The target was an RNA polymerase sigma-24 subunit of the ECF subfamily, from Actinomycetota.

Target sequence: MPVPATRDDSSIAPVDPARPRRSRLPPFDAVVELHGRALLRFCIARLGPDRGEDAFQETLLAALRRYPQLRDPDAVLGWLFAIAHRKVIDGARSAARGPTPSDRIDEQAGAWLDPEPTGSVWSRVAQLPPKQREAIALRFLADLPHRDVGAAMGTSTEAARRNVHEGLRRLRADGDRA

Starting antibody Fv, with each chain numbered sequentially: VH: QVQLQESGPGLVKPSETLSLTCTVSGFSISRYFLHWVRQAPGKGLEWLGVIHHGGFIRYNTPFTSRLTISVDTSKNQFSLKLSSVTAADTAVYYCARGSQFTIRHWGQGTLVTVSS VL: EIVLTQSPDFQSVTPKEKVTITCRASQSVDNFLHWYQQKPDQSPKLLIKHASSLQSGIPSRFSGSGSGTDFTLTINSLEAEDAATYYCQQSYSTPATFGQGTKLEIK

Co-folded model of the target and the binder:
């Protein structure tokens, strides 16, 4: 019995053949298999384990619905993480309290960073300015090159590199203090 | 409240097809990774496969020729078919909901016995 | 396929003592290693995800550590209800695989 993908109702919205592409996109399940770990790491780093998994699932659903319309195969990674970035923002807002005068949502999201990779360093990352914090998470938690960090954040590659550089510089300066 | 319940025949003859349905409540199956896992009596857990409504399907290697996992979103159900069964396929079968990586919500499990 | 080897296979333990269970992967799984508890005649229950993140609703006496190939589940101050079989599971690569299980009994 071959792989039953052809019998799966979940493929109800296949690639639209009326929209030809200049080159072949990889199968979406290959994209998920290749990038799912990094995508989840990003979501968890921003929202914590529970809401991060929700944002990850929302990202995959949104990406699947829109994937047939993606024209550039080289943009797949950046495009996928741009969706994830939006879902992380939406997840952070839905968890936000009303008019409570609590800490900024970015600081709370930073407190939910998974400490597994480098415990004390990630708590210091949570104190970085928002764009530096996000760029560092994408670069080192999601293992994205600077170009894809920029794409995921909706910025240029140069802006992404600057945010990573400035974030690392700030972490070094803070770490040197005793 | 998230619930999953396996259903299907408890006895299947060798060489026939084992067929199970998982009925869920408290969530839309289109949003989650849906897993099948089995456990032979007195043995450990064996992952069978996963499906996501969006077209992601993966099966454990020994089962790729015999296993079909499918989704029926209108009934909020997903299913397992395992063809050409032998006594080695006797197990408790669990349906479950999770992510691509973890399996958080499990059904009660149903024993399927393969015997002449 | 990534093989997970747990140690020990079986342990008889006294309440209130600290219990340590190990899981060794045949190749690195980064932190994509999870722990499940299965009590007799029950479904598995997720305890720890991503090596060290405690699942919501799980008592704080459970903790996990490790990365790469060597992982540990720790139960501080064992309680009688912790008698169960414990499984590690990797999700780094397909197919997902489980360790062979560690059965804990209460003396």
């Amino acid at each position: 019995m071959p792989v039953p993908a052809t019998r799966d109702d979940s493929s109800i919205a296949p690639v639209d053949p009326a929209r030809p592409r200049r080159s072949r996109l990889p199968p979406f399940d290959a994209v998920v298999e290749l990038h799912g770990r990094a995508l989840l790491r990003f979501c968890i780093a921003r929202l914590g384990p529970d809401r991060g998994e929700d944002a990850f699932q929302e990202t995959l659903l949104a990406a699947l619905r829109r994937y047939p319309q993606l024209r550039d195969p080289d943009a797949v990674l950046g495009w996928l993480f741009a969706i994830a970035h939006r879902k992380v923002i939406d997840g952070a807002r839905s968890a936000a309290r009303g008019p409570t005068p609590s800490d900024r949502i970015d600081e709370q999201a930073g407190a939910w960073l998974d400490p597994e990779p480098t415990g004390s360093v990630w708590s210091r990352v949570a104190q970085l300015p928002p764009k530096q914090r996000e760029a560092i998470a994408l670069r080192f938690l999601a293992d994205l090159p600077h170009r894809d960090v920029g794409a995921a954040m909706g910025t240029s590659t140069e802006a992404a590199r600057r945010n990573v550089h400035e974030g690392l510089r700030r972490l070094r300066a803070d770490g040197d203090r005793a | 409240q998230v619930q999953l319940q396996e259903s299907g025949p408890g006895l299947v003859k060798p060489s026939e097809t084992l067929s199970l349905t998982c009925t869920v409540s408290g969530f839309s199956i289109s949003r989650y990774f849906l897993h099948w896992v089995r456990q032979a009596p007195g043995k450990g857990l064996e992952w069978l496969g996963v499906i996501h409504h969006g077209g992601f399907i993966r099966y454990n290697t020994p089962f790729t020729s015999r296993l079909t996992i499918s989704v029926d979103t209108s009934k909020n159900q997903f299913s397992l078919k395992l063809s050409s069964v032998t006594a080695a396929d006797t197990a408790v079968y669990y349906c479950a909901r999770g992510s691509q990586f973890t399996i958080r919500h499990w059904g009660q499990g149903t024993l399927v016995t393969v015997s002449s | 396929e990534i093989v997970l080897t747990q140690s020990p296979d079986f342990q008889s333990v006294t309440p209130k003592e600290k219990v340590t269970i190990t899981c060794r992967a045949s190749q690195s799984v980064d932190n994509f290693l999870h722990w499940y508890q299965q009590k007799p005649d029950q479904s598995p229950k997720l305890l720890i995800k991503h090596a060290s993140s405690l699942q919501s609703g799980i008592p704080s006496r459970f903790s996990g550590s490790g990365s790469g190939t060597d992982f540990t589940l720790t139960i501080n101050s064992l309680e009688a209800e912790d008698a169960a079989t414990y499984y590690c599971q990797q999700s780094y690569s397909t197919p997902a695989t489980f360790g062979q299980g560690t059965k804990l009994e209460i003396k």

All structures and outcomes reflect how a prediction model saw the interface, and none was measured in a laboratory.

The first design carried light N31S + Y92Q. Light N31, in CDR-L1, had grazed target R41, while light Y92, in CDR-L3, had packed against target R37 and formed a backbone hydrogen bond to it. Predicted affinity fell relative to the start. The variant could not be placed reliably, possibly because glutamine offered R37 no aromatic surface, although the two substitutions were not separated.

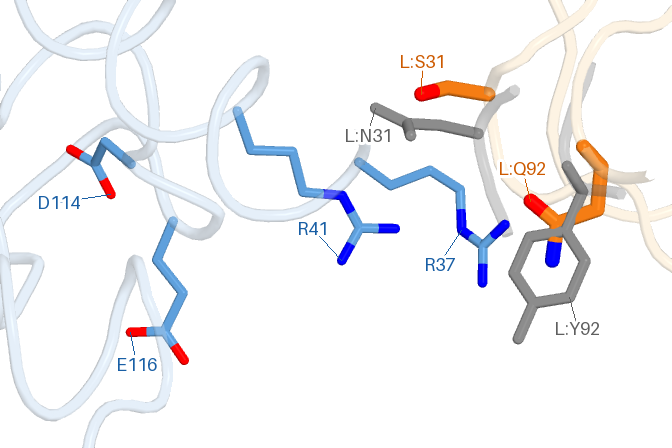
Light N31S + Y92Q near target R37 and R41, with old side chains in gray, new ones in orange and target residues in blue. Throughout, dashed lines are the polar contacts of just the one model drawn; the text counts only contacts that most of the models share.

Heavy R58H + Y59N altered CDR-H2, where R58 had formed salt bridges with target D29 and E33 and Y59 had made no consistent contact. This design scored far below the start, and its binding mode was uncertain. Histidine, shorter than arginine and mostly uncharged, was probably a poor partner for the two carboxylates.

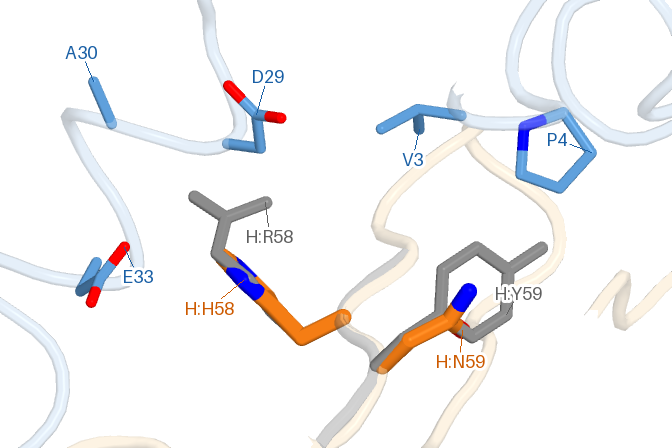
Heavy R58H + Y59N, overlaid on the earlier pose, near target D29 and E33.

In light F32Y + S52Y, the CDR-L1 phenylalanine had rested against target R37 and R41, whereas the CDR-L2 serine had no regular partner. The calculation strongly disfavored the pair and gave no dependable pose. Either the added hydroxyl or the new ring may have been hard to accommodate.

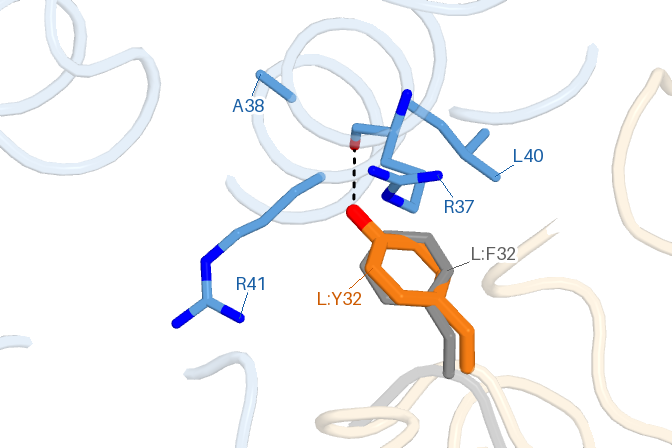
Light F32Y beside target R37, L40 and R41.

Heavy Y32L + light S56D changed a CDR-H1 residue that had brushed target Q57 and a CDR-L2 residue that had brushed target D50. Predicted affinity was much lower than at the start. No clear pose emerged, but repulsion between the new aspartate and D50, or lost aromatic support for CDR-H1, could have contributed.

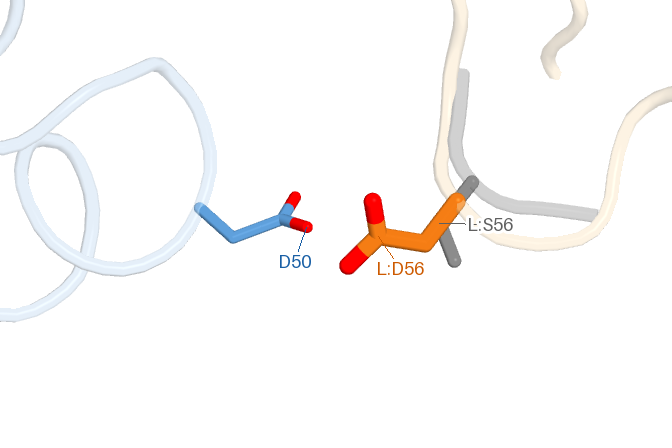
Light S56D beside target D50.

Heavy G55A added a methyl group in CDR-H2, where glycine had made only glancing contact with target S10 and D29. Predicted affinity rose sharply, and this became the best design so far and the basis for the following variants. The alanine packed against target F28 and L64 in a shifted pose, in which heavy F56 gained contact with target E33 and light F32 stopped packing against target R41. The methyl group probably filled a small hydrophobic site that glycine had left empty.

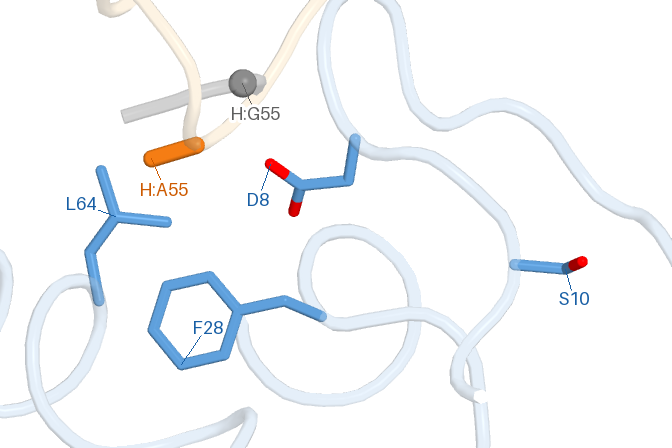
Heavy G55A with target S10, F28 and L64.

Light F32S removed the CDR-L1 ring that still lay against target R37. The design scored below the best design so far. Serine only skimmed R37 and R41, suggesting that a small polar group could not replace a flat surface along the arginine side chain.

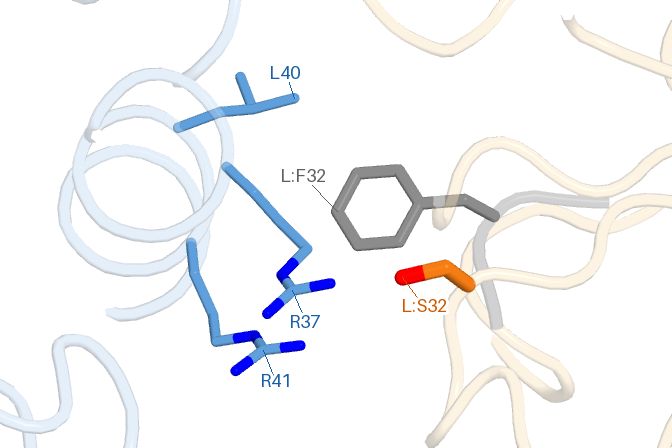
Light F32S near target R37, L40 and R41.

Heavy R58F + light S56H replaced the arginine paired with target D29 and E33 and the serine at the edge of target D50. Predicted affinity fell steeply, and the complex was not modelled with confidence. Loss of the salt bridges was a plausible cause, though the light chain substitution may have shared responsibility.

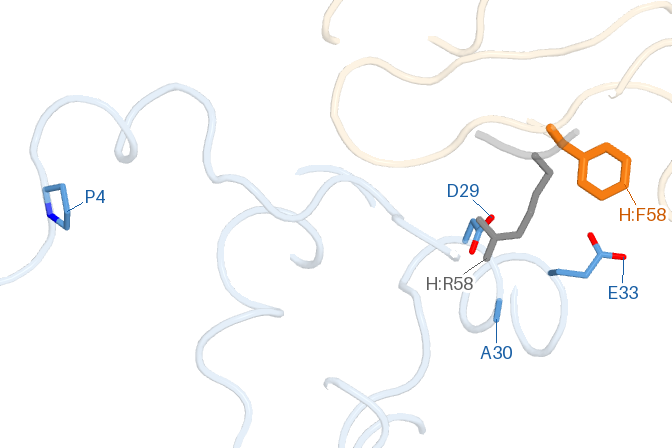
Heavy R58F near target D29 and E33.

Heavy R31I changed a CDR-H1 residue that had formed a salt bridge with target E58 and packed against target L61. It was strongly disfavored by the calculation. Isoleucine kept the L61 contact, and light F32 regained target R41, but the salt bridge was gone. The arginine therefore seemed to matter for its charge, beyond any packing it supplied.

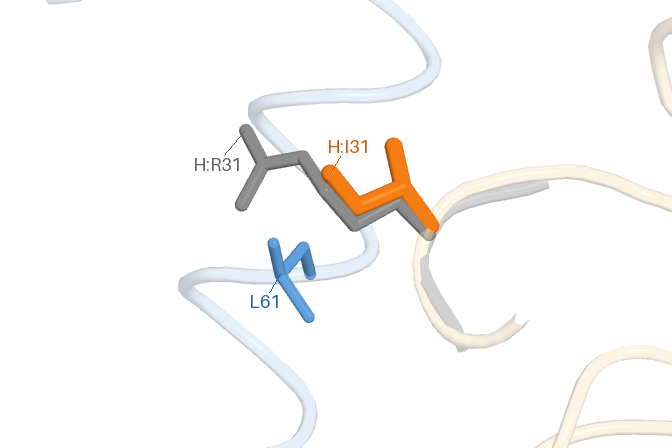
Heavy R31I beside target L61, with the old binder overlaid on the new pose.

Heavy A55D put a carboxylate in place of the methyl group lying against target F28 and L64. The result scored far below the best design so far. Aspartate scarcely reached L64, which heavy H53 now contacted, and heavy F56 lost its packing with target E33. A charged group was probably ill suited to this nonpolar patch, where burial would strip it of water.

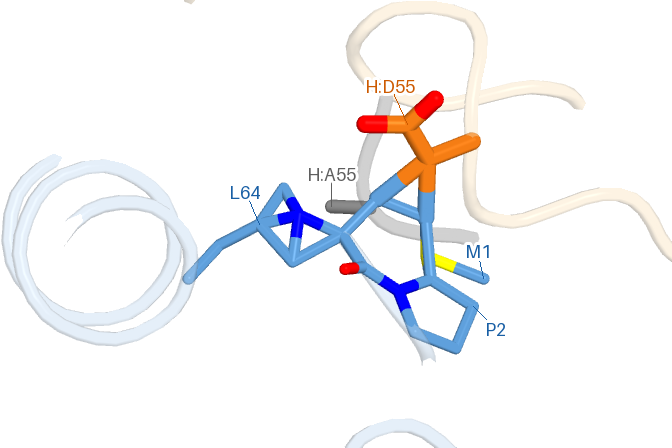
Heavy A55D near target M1, P2 and L64, with the old binder overlaid on the new pose.

Heavy H52Y + T102Q combined substitutions in CDR-H2 and CDR-H3, at residues then in marginal contact with target Q57 and E53, respectively. Predicted affinity was essentially unchanged, and neither was kept. Tyrosine packed against target L60 and hydrogen bonded to the backbone of target L61, while glutamine stayed at the fringe of E53. Heavy S99 gained packing with E53 and light F32 with target R41, but light H50 lost target I44. These gains and losses may have offset one another.

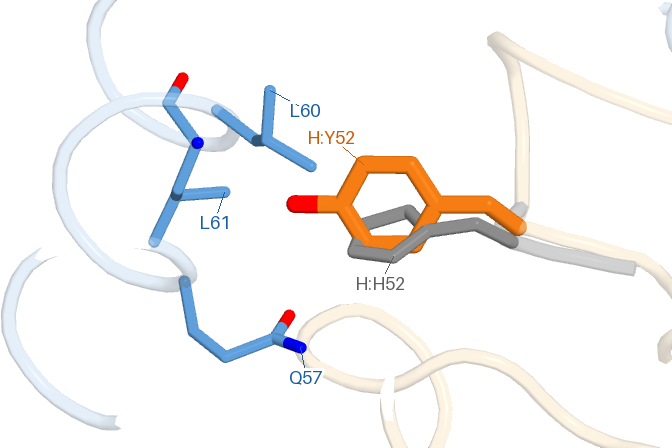
Heavy H52Y with target Q57, L60 and L61.

Heavy F56W enlarged the CDR-H2 ring that had sat against target D29, V32 and E33. Predicted affinity was far lower than for the best design so far, and no trustworthy pose was obtained. The indole may have been too bulky to lie against this stretch of helix.

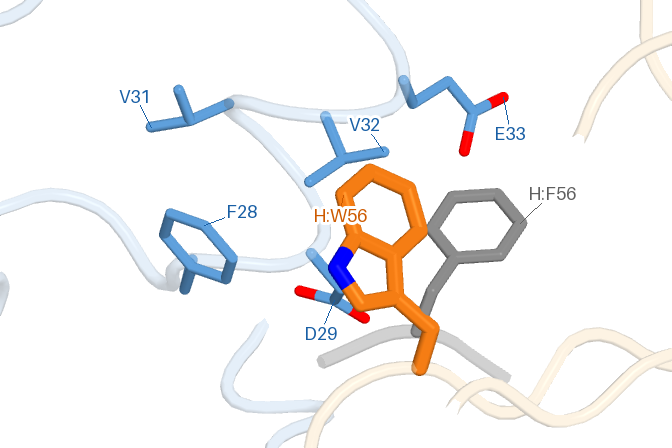
Heavy F56W, overlaid on the earlier pose, near target D29, V32 and E33.

Heavy S99A removed a hydroxyl from a CDR-H3 residue that had lightly touched target E53 and Q57. The calculation disfavored it. Alanine packed against E53 and made a backbone hydrogen bond to Q57, while heavy H52 gained a hydrogen bond to Q57 and light K49 a salt bridge with E53. Heavy F101, however, lost its packing against target F56. That loss may have outweighed the gains, but the contacts did not clearly explain the result.

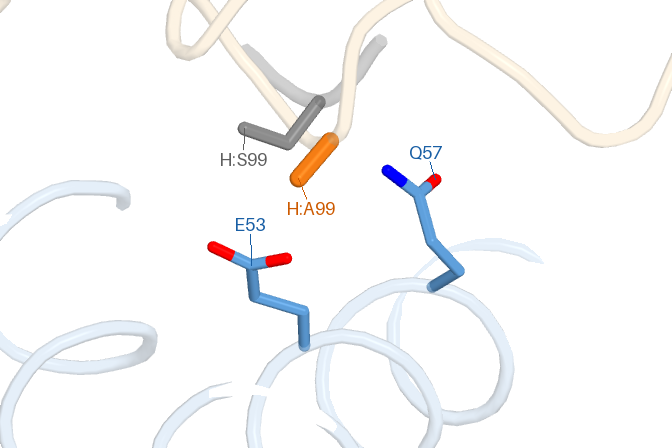
Heavy S99A near target E53 and Q57.

Heavy F33Y + light S53H altered a CDR-H1 ring that had packed against target Q57 and L60 and a CDR-L2 serine that had rested on target P49. This design scored far below the best design so far, with its placement unresolved. A hydroxyl buried near L60 or crowding at P49 could each have been the cause.

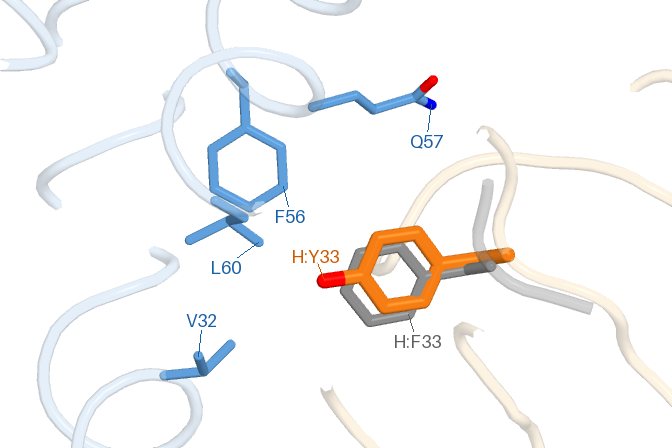
Heavy F33Y among target V32, F56, Q57 and L60.

Heavy H52L + S99T replaced the histidine that had grazed target Q57 and the serine that had grazed target E53 and Q57. Predicted affinity rose, and both substitutions were kept in the new best design so far. Leucine packed against target L60 and threonine against E53. Light K49 also packed against E53, and heavy R31 gained a backbone hydrogen bond to Q57 while approaching the like charge of target R65. A closer fit to this helix was a likely reason, but neither substitution could be credited alone, particularly as heavy Y52 and A99 had reached the same partners in designs that did not improve.

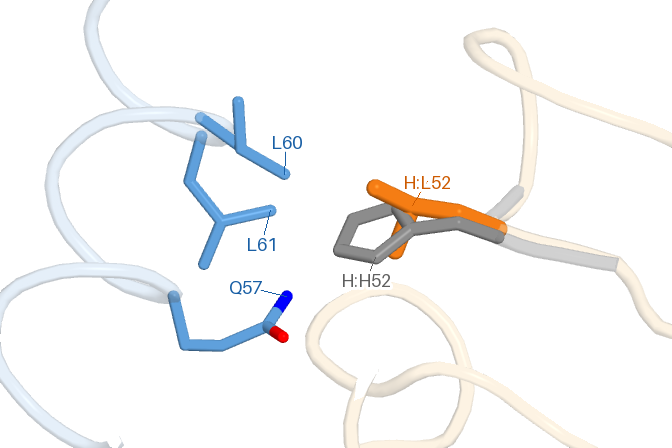
Heavy H52L with target Q57, L60 and L61.

Heavy R58L exchanged the arginine bridging target D29 and E33 for an aliphatic residue. Predicted affinity fell far below that of the best design so far. Leucine hardly met either carboxylate, and heavy F56 lost its packing with E33. As a single substitution, it supported the inference from the histidine and phenylalanine designs that this position needed a long, positively charged side chain.

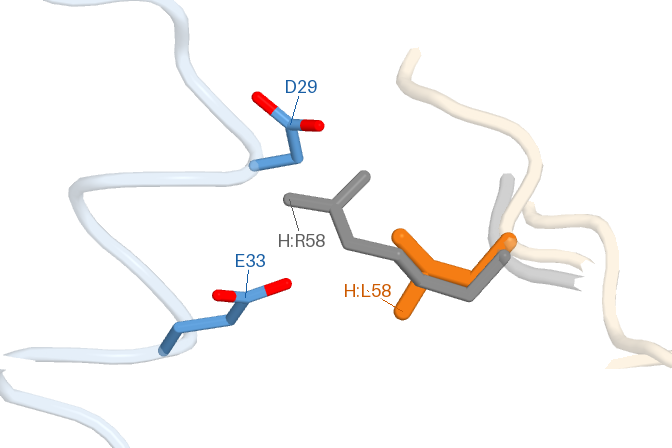
Heavy R58L near target D29 and E33, with the old binder overlaid on the new pose.

The best design overall carried heavy H52L + G55A + S99T. It scored far above the start and had a confidently predicted interface.

Final sequence: VH: QVQLQESGPGLVKPSETLSLTCTVSGFSISRYFLHWVRQAPGKGLEWLGVILHGAFIRYNTPFTSRLTISVDTSKNQFSLKLSSVTAADTAVYYCARGTQFTIRHWGQGTLVTVSS VL: EIVLTQSPDFQSVTPKEKVTITCRASQSVDNFLHWYQQKPDQSPKLLIKHASSLQSGIPSRFSGSGSGTDFTLTINSLEAEDAATYYCQQSYSTPATFGQGTKLEIK

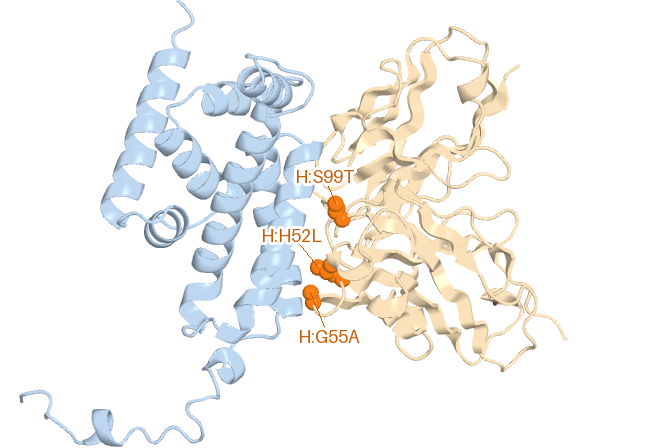
The whole final complex, with the target in pale blue, the binder in pale orange and the side chains that differ from the start as orange spheres.

Taken together, the predictions favored a binder that matched the charges on this largely helical surface. Arginines at heavy 31 and 58 paired with target E58 and with target D29 and E33, respectively, and hydrophobic replacements for either were strongly disfavored. Light D30 paired with target R41, and light framework residue K49 with target D50 and E53, although neither was varied. Also unvaried were heavy Q100 and F101, which both packed against target F56, with F101 extending to target G36, R37 and L40.

At the nonpolar contacts, the predictions favored closely fitted side chains. The clearest case was alanine at heavy 55 against target F28 and L64, where it also made a backbone hydrogen bond with target D29. Phenylalanine was preferred to tryptophan at heavy 56 and to serine at light 32, and leucine at heavy 52 with threonine at heavy 99 was favored as a pair. Support for keeping heavy F33 and light Y92 came only from double substitutions. The changes to avoid, on these predictions, were neutralizing either arginine, placing an acidic group at heavy 55, enlarging the ring at heavy 56, removing the ring at light 32 and trimming heavy 99 to alanine.